Student: The target is the transcription antitermination protein NusB from Spiroplasma: MEIKTTSNIARRKGLIKILYRFYILNCEDQRIKQELLDNFQLEFDEESIKVSLELFNKRLEYEDLASQLLSDNWTWNRIPNIFKAIIITGIFEIKDLEVPKTVVINEMVNLSRSYQPNLDSKFINAILDKID

The starting nanobody, numbered sequentially along its chain, is: QVQLVESGGGLVQPGGSLRLSCAASGFTSKYYTMGWFRQDPGKEREFVAALIWSGGSTAYADSVKGRFTISRDNAKNTLYLQMNNPKPEDTAVYYCARGSGYYLDRDPDEYYYWGQGTQVTVSS

Folding the sequences together gives this model.
């Protein structure tokens, strides 16, 4: 399998998929981290793996941050898994990758509509807009 | 304040050499791509070269491969473009750009931070 250097859009979707898998499996971080490491194959892009591992190092911190930004009637556990993955990836892009916040919000709202067109995604904008 | 400042442009003769510099300041992330693009009046920006900062991987446009070299000085936060054997068709405004991913992007829309550009003129 060829591993390609990919655009920011492809990487964003890849991180979202990894986090989504983590949330669906309801597993320990170490399991996903090990799956990432075991997928180092011929032509594998080591930089993509480093970024993915760093996201998991920050996951709990960013879940706490997102949880504090939810409205009083919501808890993190009630957020759909795909939206959890989108929000955490968005925070990571803003804080650790220095992607401009306006770009991140626009892209994550678009992705949420693509993945779940029947669910309201306005809260994604609201949460990400509050990230310093 | 984030900032990219190009320097080193000017007039060069065919077959000569010129080195462009791009000083970066105000950035804090460790995962990014830096690139050089160029633009003729009335045209879209054209990819020249890119480098993944942490890993050092590089990519070049076919038109400059073997003649131009992208490199970096990590201590100075400075990106370079060494232009050897320039040709009249290399005449353009050269822009330094920073993408926030670690991928080697050739698409200028994937770069979010840009310098103001430096003119390179290769005499005919």
């Amino acid at each position: 399998m060829e591993i390609k250097t990919t655009s920011n859009i492809a990487r964003r979707k890849g991180l979202i998929k990894i986090l989504y898998r983590f949330y669906i499996l309801n597993c320990e971080d170490q399991r996903i981290k090990q799956e990432l490491l075991d997928n180092f194959q011929l032509e594998f892009d080591e930089e993509s793996i480093k970024v993915s591992l760093e996201l998991f190092n920050k996951r709990l911190e960013y879940e706490d941050l997102a949880s504090q930004l939810l409205s009083d009637n919501w808890t993190w556990n009630r957020i759909p898994n795909i939206f959890k993955a989108i929000i955490i990836t968005g925070i990571f892009e803003i804080k650790d990758l220095e992607v401009p916040k306006t770009v991140v919000i626009n892209e994550m709202v678009n992705l949420s509509r693509s993945y779940q067109p029947n669910l309201d995604s306005k809260f994604i904008n609201a949460i990400l807009d509050k990230i310093d | 304040q984030v900032q990219l400042v190009e320097s080193g442009g000017g007039l060069v003769q065919p077959g000569g050499s010129l080195r462009l510099s791009c000083a970066a300041s105000g950035f804090t992330s460790k995962y990014y791509t830096m690139g050089w693009f160029r633009q003729d009046p009335g045209k879209e920006r054209e990819f020249v070269a890119a480098l993944i900062w942490s890993g050092g991987s590089t990519a070049y446009a076919d038109s400059v491969k073997g003649r131009f070299t992208i490199s970096r000085d990590n201590a100075k936060n400075t990106l370079y473009l060494q232009m050897n054997n320039p040709k009249p068709e290399d005449t353009a405004v050269y822009y330094c750009a920073r993408g926030s991913g670690y991928y080697l992007d050739r698409d200028p829309d994937e770069y979010y931070y840009w310098g103001q550009g430096t003119q390179v003129t290769v005499s005919s």

How does it sit on the target?

Tutor: The predictions give it no reliable placement. All structures and binding effects discussed here are computed rather than measured. Each step mutates the incumbent, the best design so far.

Student: What does A59→R in CDR2 do?

Tutor: It is expected to leave affinity about the same, so the start remains the incumbent. Neither version docks convincingly, leaving no contacts to compare.

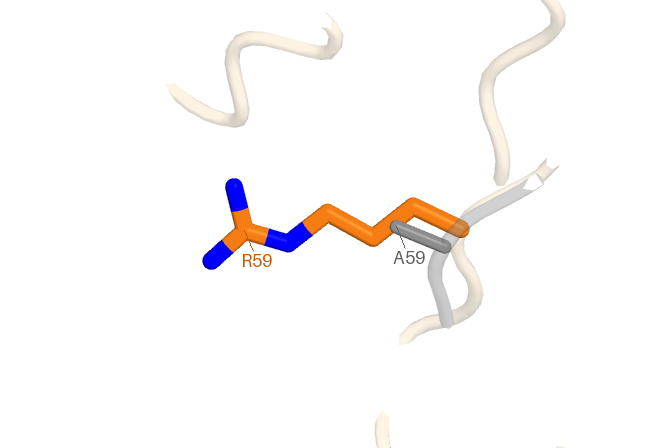
A59→R, old side chain gray and new orange, with no target residue (otherwise blue) near enough to draw. Here and below, any dashes link polar atoms that lie close in one sampled model; the text goes by what most predictions agree on, which may be fewer bonds.

Student: And Y103→F in CDR3?

Tutor: That is expected to reduce affinity, and is dropped. The ring loses its hydroxyl, but without a dependable pose, contacts cannot explain the loss.

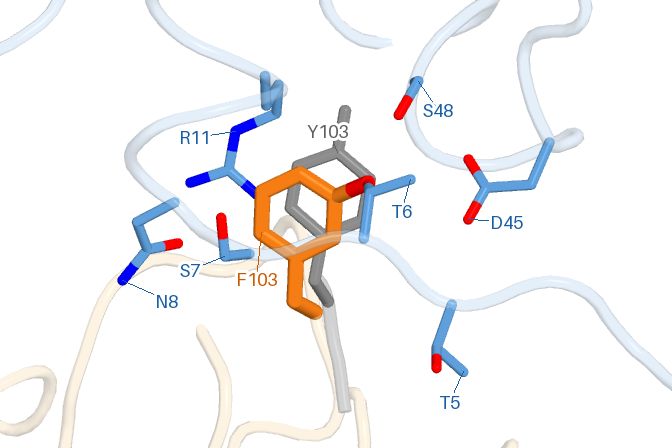
Y103→F with target residues including T6, S7, N8 and R11.

Student: What about Y31→F in CDR1?

Tutor: This variant is expected to be a stronger binder and becomes the incumbent. A pose now emerges, with F31 against the target's helical residues K50, V51, E54 and L97. Valine, leucine and the carbon stems of the charged residues plausibly suit a ring with no hydroxyl to bury.

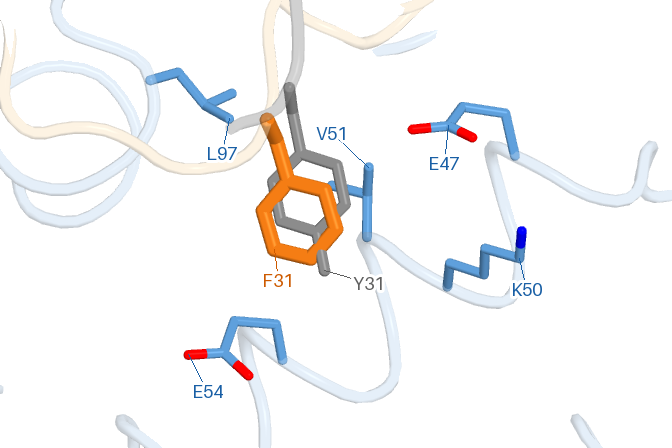
Y31→F with target E47, K50, V51, E54 and L97.

Student: How does Y103→S fare?

Tutor: It is expected to enhance affinity and is kept. Tyrosine rests against target S7, whereas serine hydrogen-bonds to target N8 and the backbone of T6. Since phenylalanine does worse, albeit in an earlier background, this spot seems to prefer a small polar group to a ring.

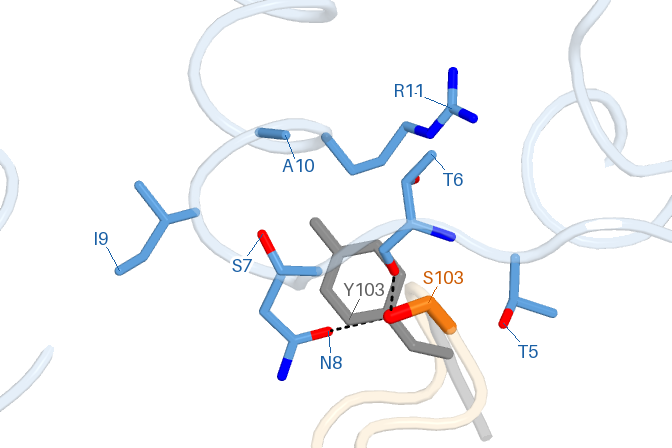
Y103→S with target residues T5 through R11.

Student: Suppose F27→N and T28→Q come together in CDR1.

Tutor: Affinity is expected to stay similar, so neither is kept. N27 only grazes target E98, where F27 packs. Q28 retains the backbone hydrogen bond to E98 but loses threonine's side-chain bond. Binder S29 trades a bond to E98 for one to the target's D96 backbone, and binder S100 leaves target L97. The new bond may offset the losses.

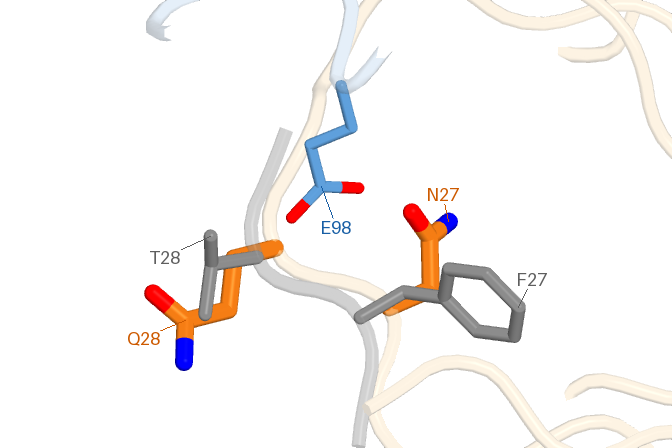
F27→N and T28→Q with target E98.

Student: What happens with Y112→N in CDR3?

Tutor: A far weaker binder is expected, and the incumbent stands. Tyrosine lies against target V99, P100 and V103; with asparagine, the nanobody has no reliable placement. A short polar side chain probably cannot cover that hydrophobic patch.

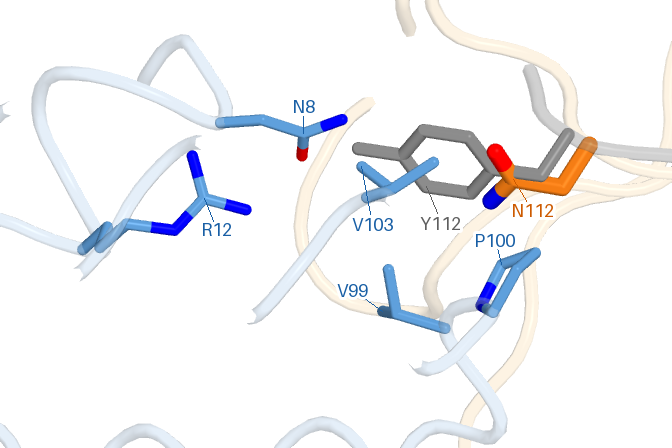
Y112→N with target N8, R12, V99, P100 and V103.

Student: And S100→T with Y112→K, both in CDR3?

Tutor: The pair is expected to reduce affinity sharply and is discarded. In the incumbent, S100 touches target L97 and Y112 covers the hydrophobic patch; the variant has no settled pose. This step cannot separate the mutations, though both replacements of Y112 are consistent with its ring mattering.

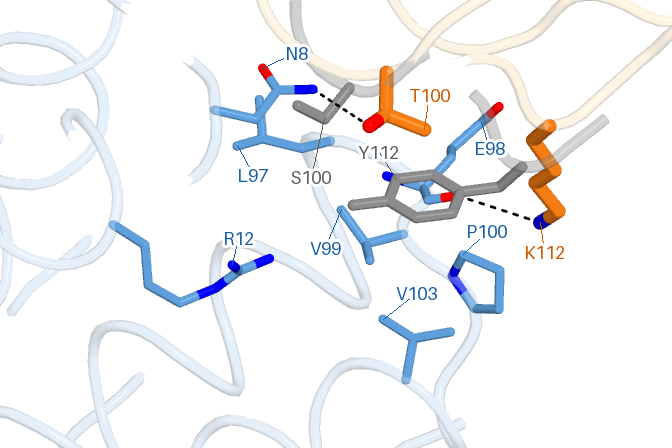
S100→T and Y112→K with target residues including L97, V99, P100 and V103.

Student: What does S57→N do in CDR2?

Tutor: No real change in affinity is expected, so serine stays. It skims target I3 and E47, while asparagine packs against I3. Binder F27 also loses its contact with target E98, perhaps cancelling any gain.

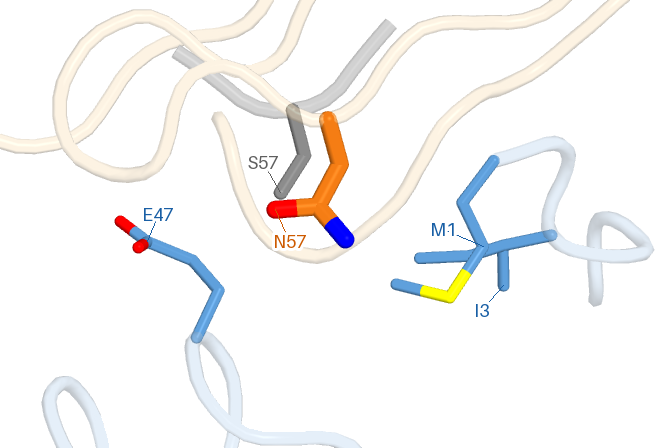
S57→N with target M1, I3 and E47.

Student: How about T28→H?

Tutor: It is expected to bind about as well, and the incumbent is unchanged. Like glutamine, histidine keeps the backbone hydrogen bond to target E98 and gives up the side-chain one, which therefore looks dispensable.

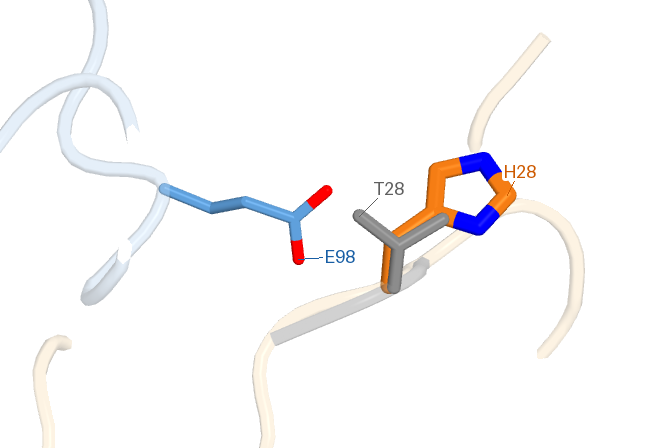
T28→H with target E98.

Student: And S57→T?

Tutor: Expected affinity is much the same, so it is not adopted. Threonine loses serine's faint contacts with target I3 and E47, suggesting they contribute little.

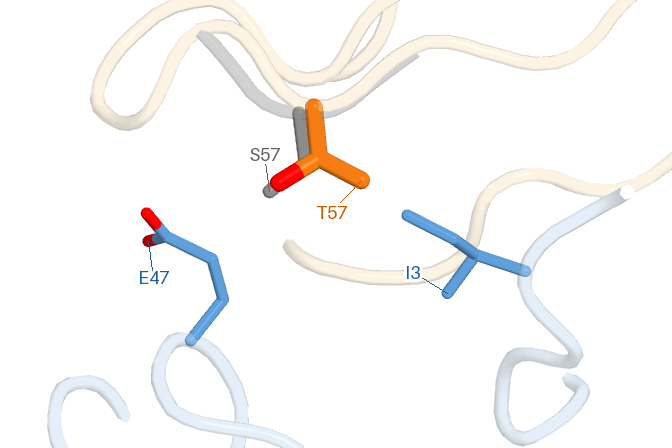
S57→T with target I3 and E47.

Student: What comes of Y102→E with D105→S in CDR3?

Tutor: Together they are expected to enhance affinity, giving a new incumbent. Y102 touches target N8, R11, L15, V51, E93 and L97, and hydrogen-bonds to E93. E102 instead lies against target V51 and E47, despite sharing E47's charge. S105 loses aspartate's hydrogen bond to the target's N8 backbone, while binder E110 gains one there. These contacts do not readily explain the gain, and neither mutation can be credited alone.

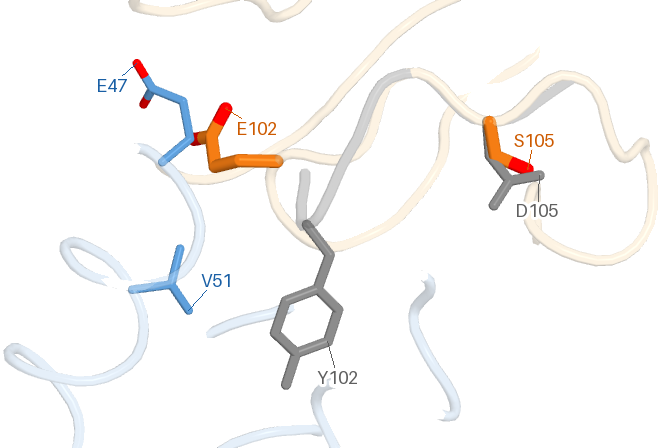
Y102→E and D105→S with target E47 and V51, the old binder overlaid on the new pose.

Student: What about S29→V in CDR1?

Tutor: It is expected to reduce affinity greatly, so serine stays. S29 nestles against target L97 and E98, hydrogen-bonding to the D96 backbone and, through its own backbone, to E98. With valine, no trustworthy pose remains. Its branched side chain has no hydroxyl and may crowd this close approach.

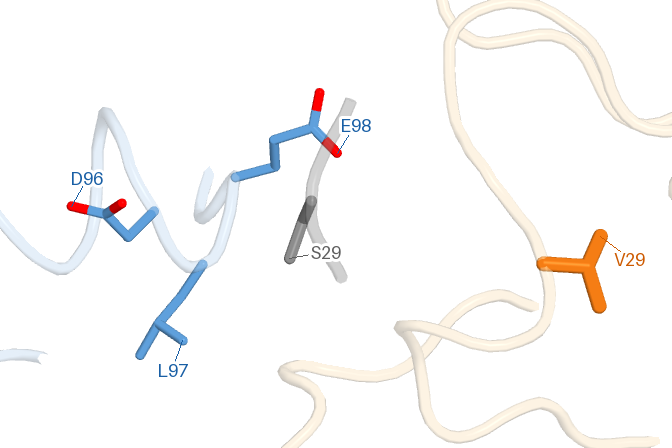
S29→V overlaid on the earlier design's pose, with target D96, L97 and E98.

Student: What does A59→R do in the current incumbent?

Tutor: Here it is expected to give a stronger binder, and it is carried forward. Alanine makes no lasting contact and arginine only brushes target T5, too little to explain the gain. The same mutation is neutral in the starting design, so its effect apparently depends on the rest of the binder.

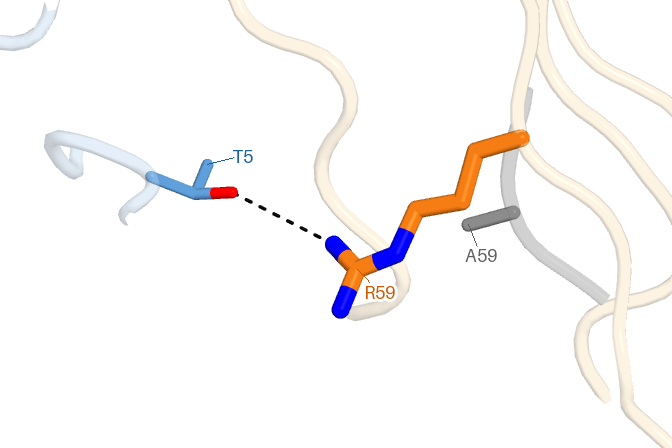
A59→R with target T5.

Student: And T33→V in CDR1?

Tutor: Affinity is expected to hold level, and threonine remains. Neither side chain steadily touches the target, which fits that result.

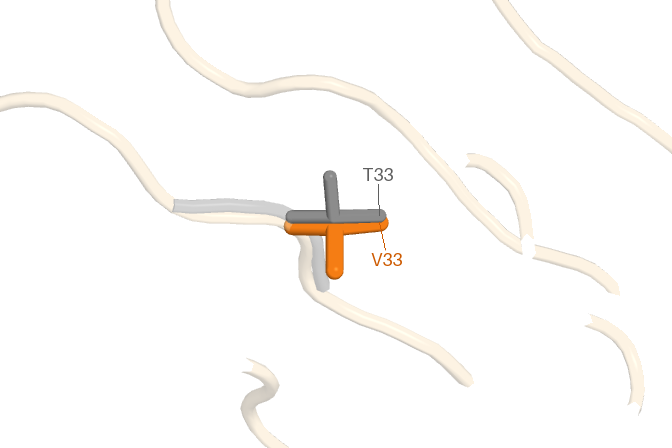
T33→V, with no target residue near enough to draw.

Student: How do G55→D and S57→K fare in CDR2?

Tutor: They are expected to enhance affinity, and both join the incumbent. K57 forms a salt bridge with target E47, which serine hardly reaches. Glycine makes no steady contact, while D55 puts a negative charge near that same glutamate. The salt bridge is a plausible reason, since uncharged asparagine and threonine at 57 bring no gain, but no variant isolates lysine.

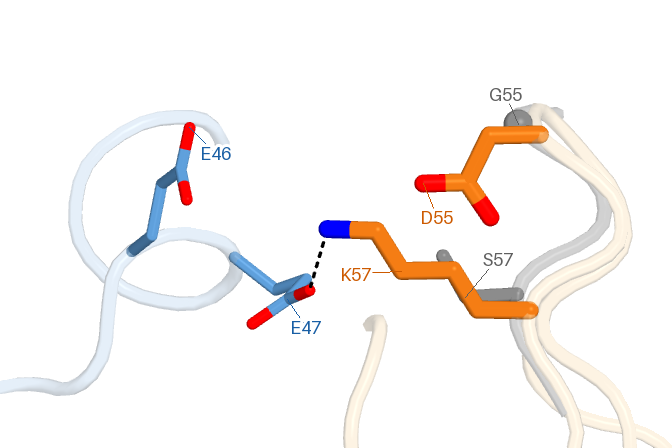
G55→D and S57→K with target E46 and E47.

Student: What about Y113→P in CDR3?

Tutor: The variant is expected to be a much weaker binder and is set aside. Tyrosine hydrogen-bonds to the target's E98 backbone and rests on P100; with proline, the placement becomes uncertain. Proline lacks both aromatic ring and hydroxyl, and may also distort the loop.

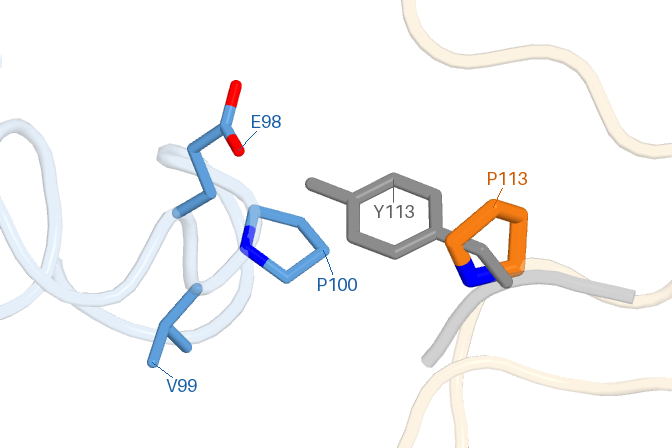
Y113→P overlaid on the earlier design's pose, with target E98, V99 and P100.

Student: Which design is best overall?

Tutor: The one carrying Y31→F, G55→D, S57→K, A59→R, Y102→E, Y103→S and D105→S: QVQLVESGGGLVQPGGSLRLSCAASGFTSKFYTMGWFRQDPGKEREFVAALIWSDGKTRYADSVKGRFTISRDNAKNTLYLQMNNPKPEDTAVYYCARGSGESLSRDPDEYYYWGQGTQVTVSS

It is expected to be a far stronger binder than the start, although its modelled interface is only moderately confident.

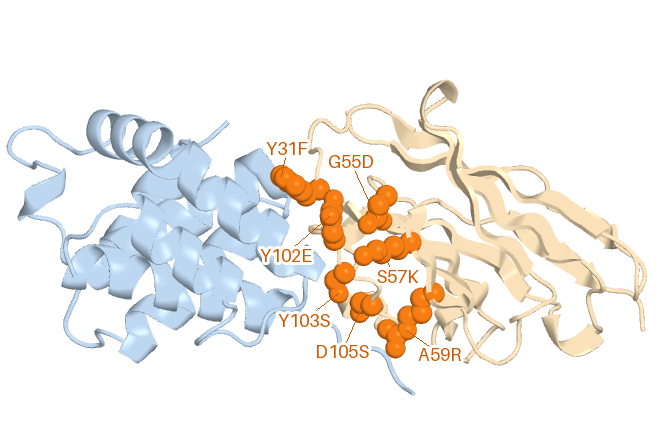
The final complex, target pale blue and binder pale orange, with side chains that differ from the start as orange spheres.

Student: So what does this target want from a binder?

Tutor: The predictions favor aromatic rings on its nonpolar surfaces: binder F31 against target V51 and L97, Y112 over target V99, P100 and V103, and Y113 beside target P100.

They also favor polar partners along target D96 to E98. There the binder offers a small hydroxyl-bearing S29, a backbone hydrogen bond from position 28, and a salt bridge from R98 to target E98. Near the target's N-terminus, a small polar S103 on the binder bonds to the T6 backbone, while binder E110 and Y112 engage target N8.

On the helix bearing target E47 and K50, the best model pairs opposite charges, binder K57 with E47 and binder E102 with K50, though neither mutation is assessed alone. Arginine is favored at binder position 59 in the improved background, for unclear reasons.

Binder positions 27, 28 and 33 tolerate the substitutions tried. The predictions argue against valine at 29, phenylalanine at 103, proline at 113, and trading the ring at 112 for a polar or charged side chain.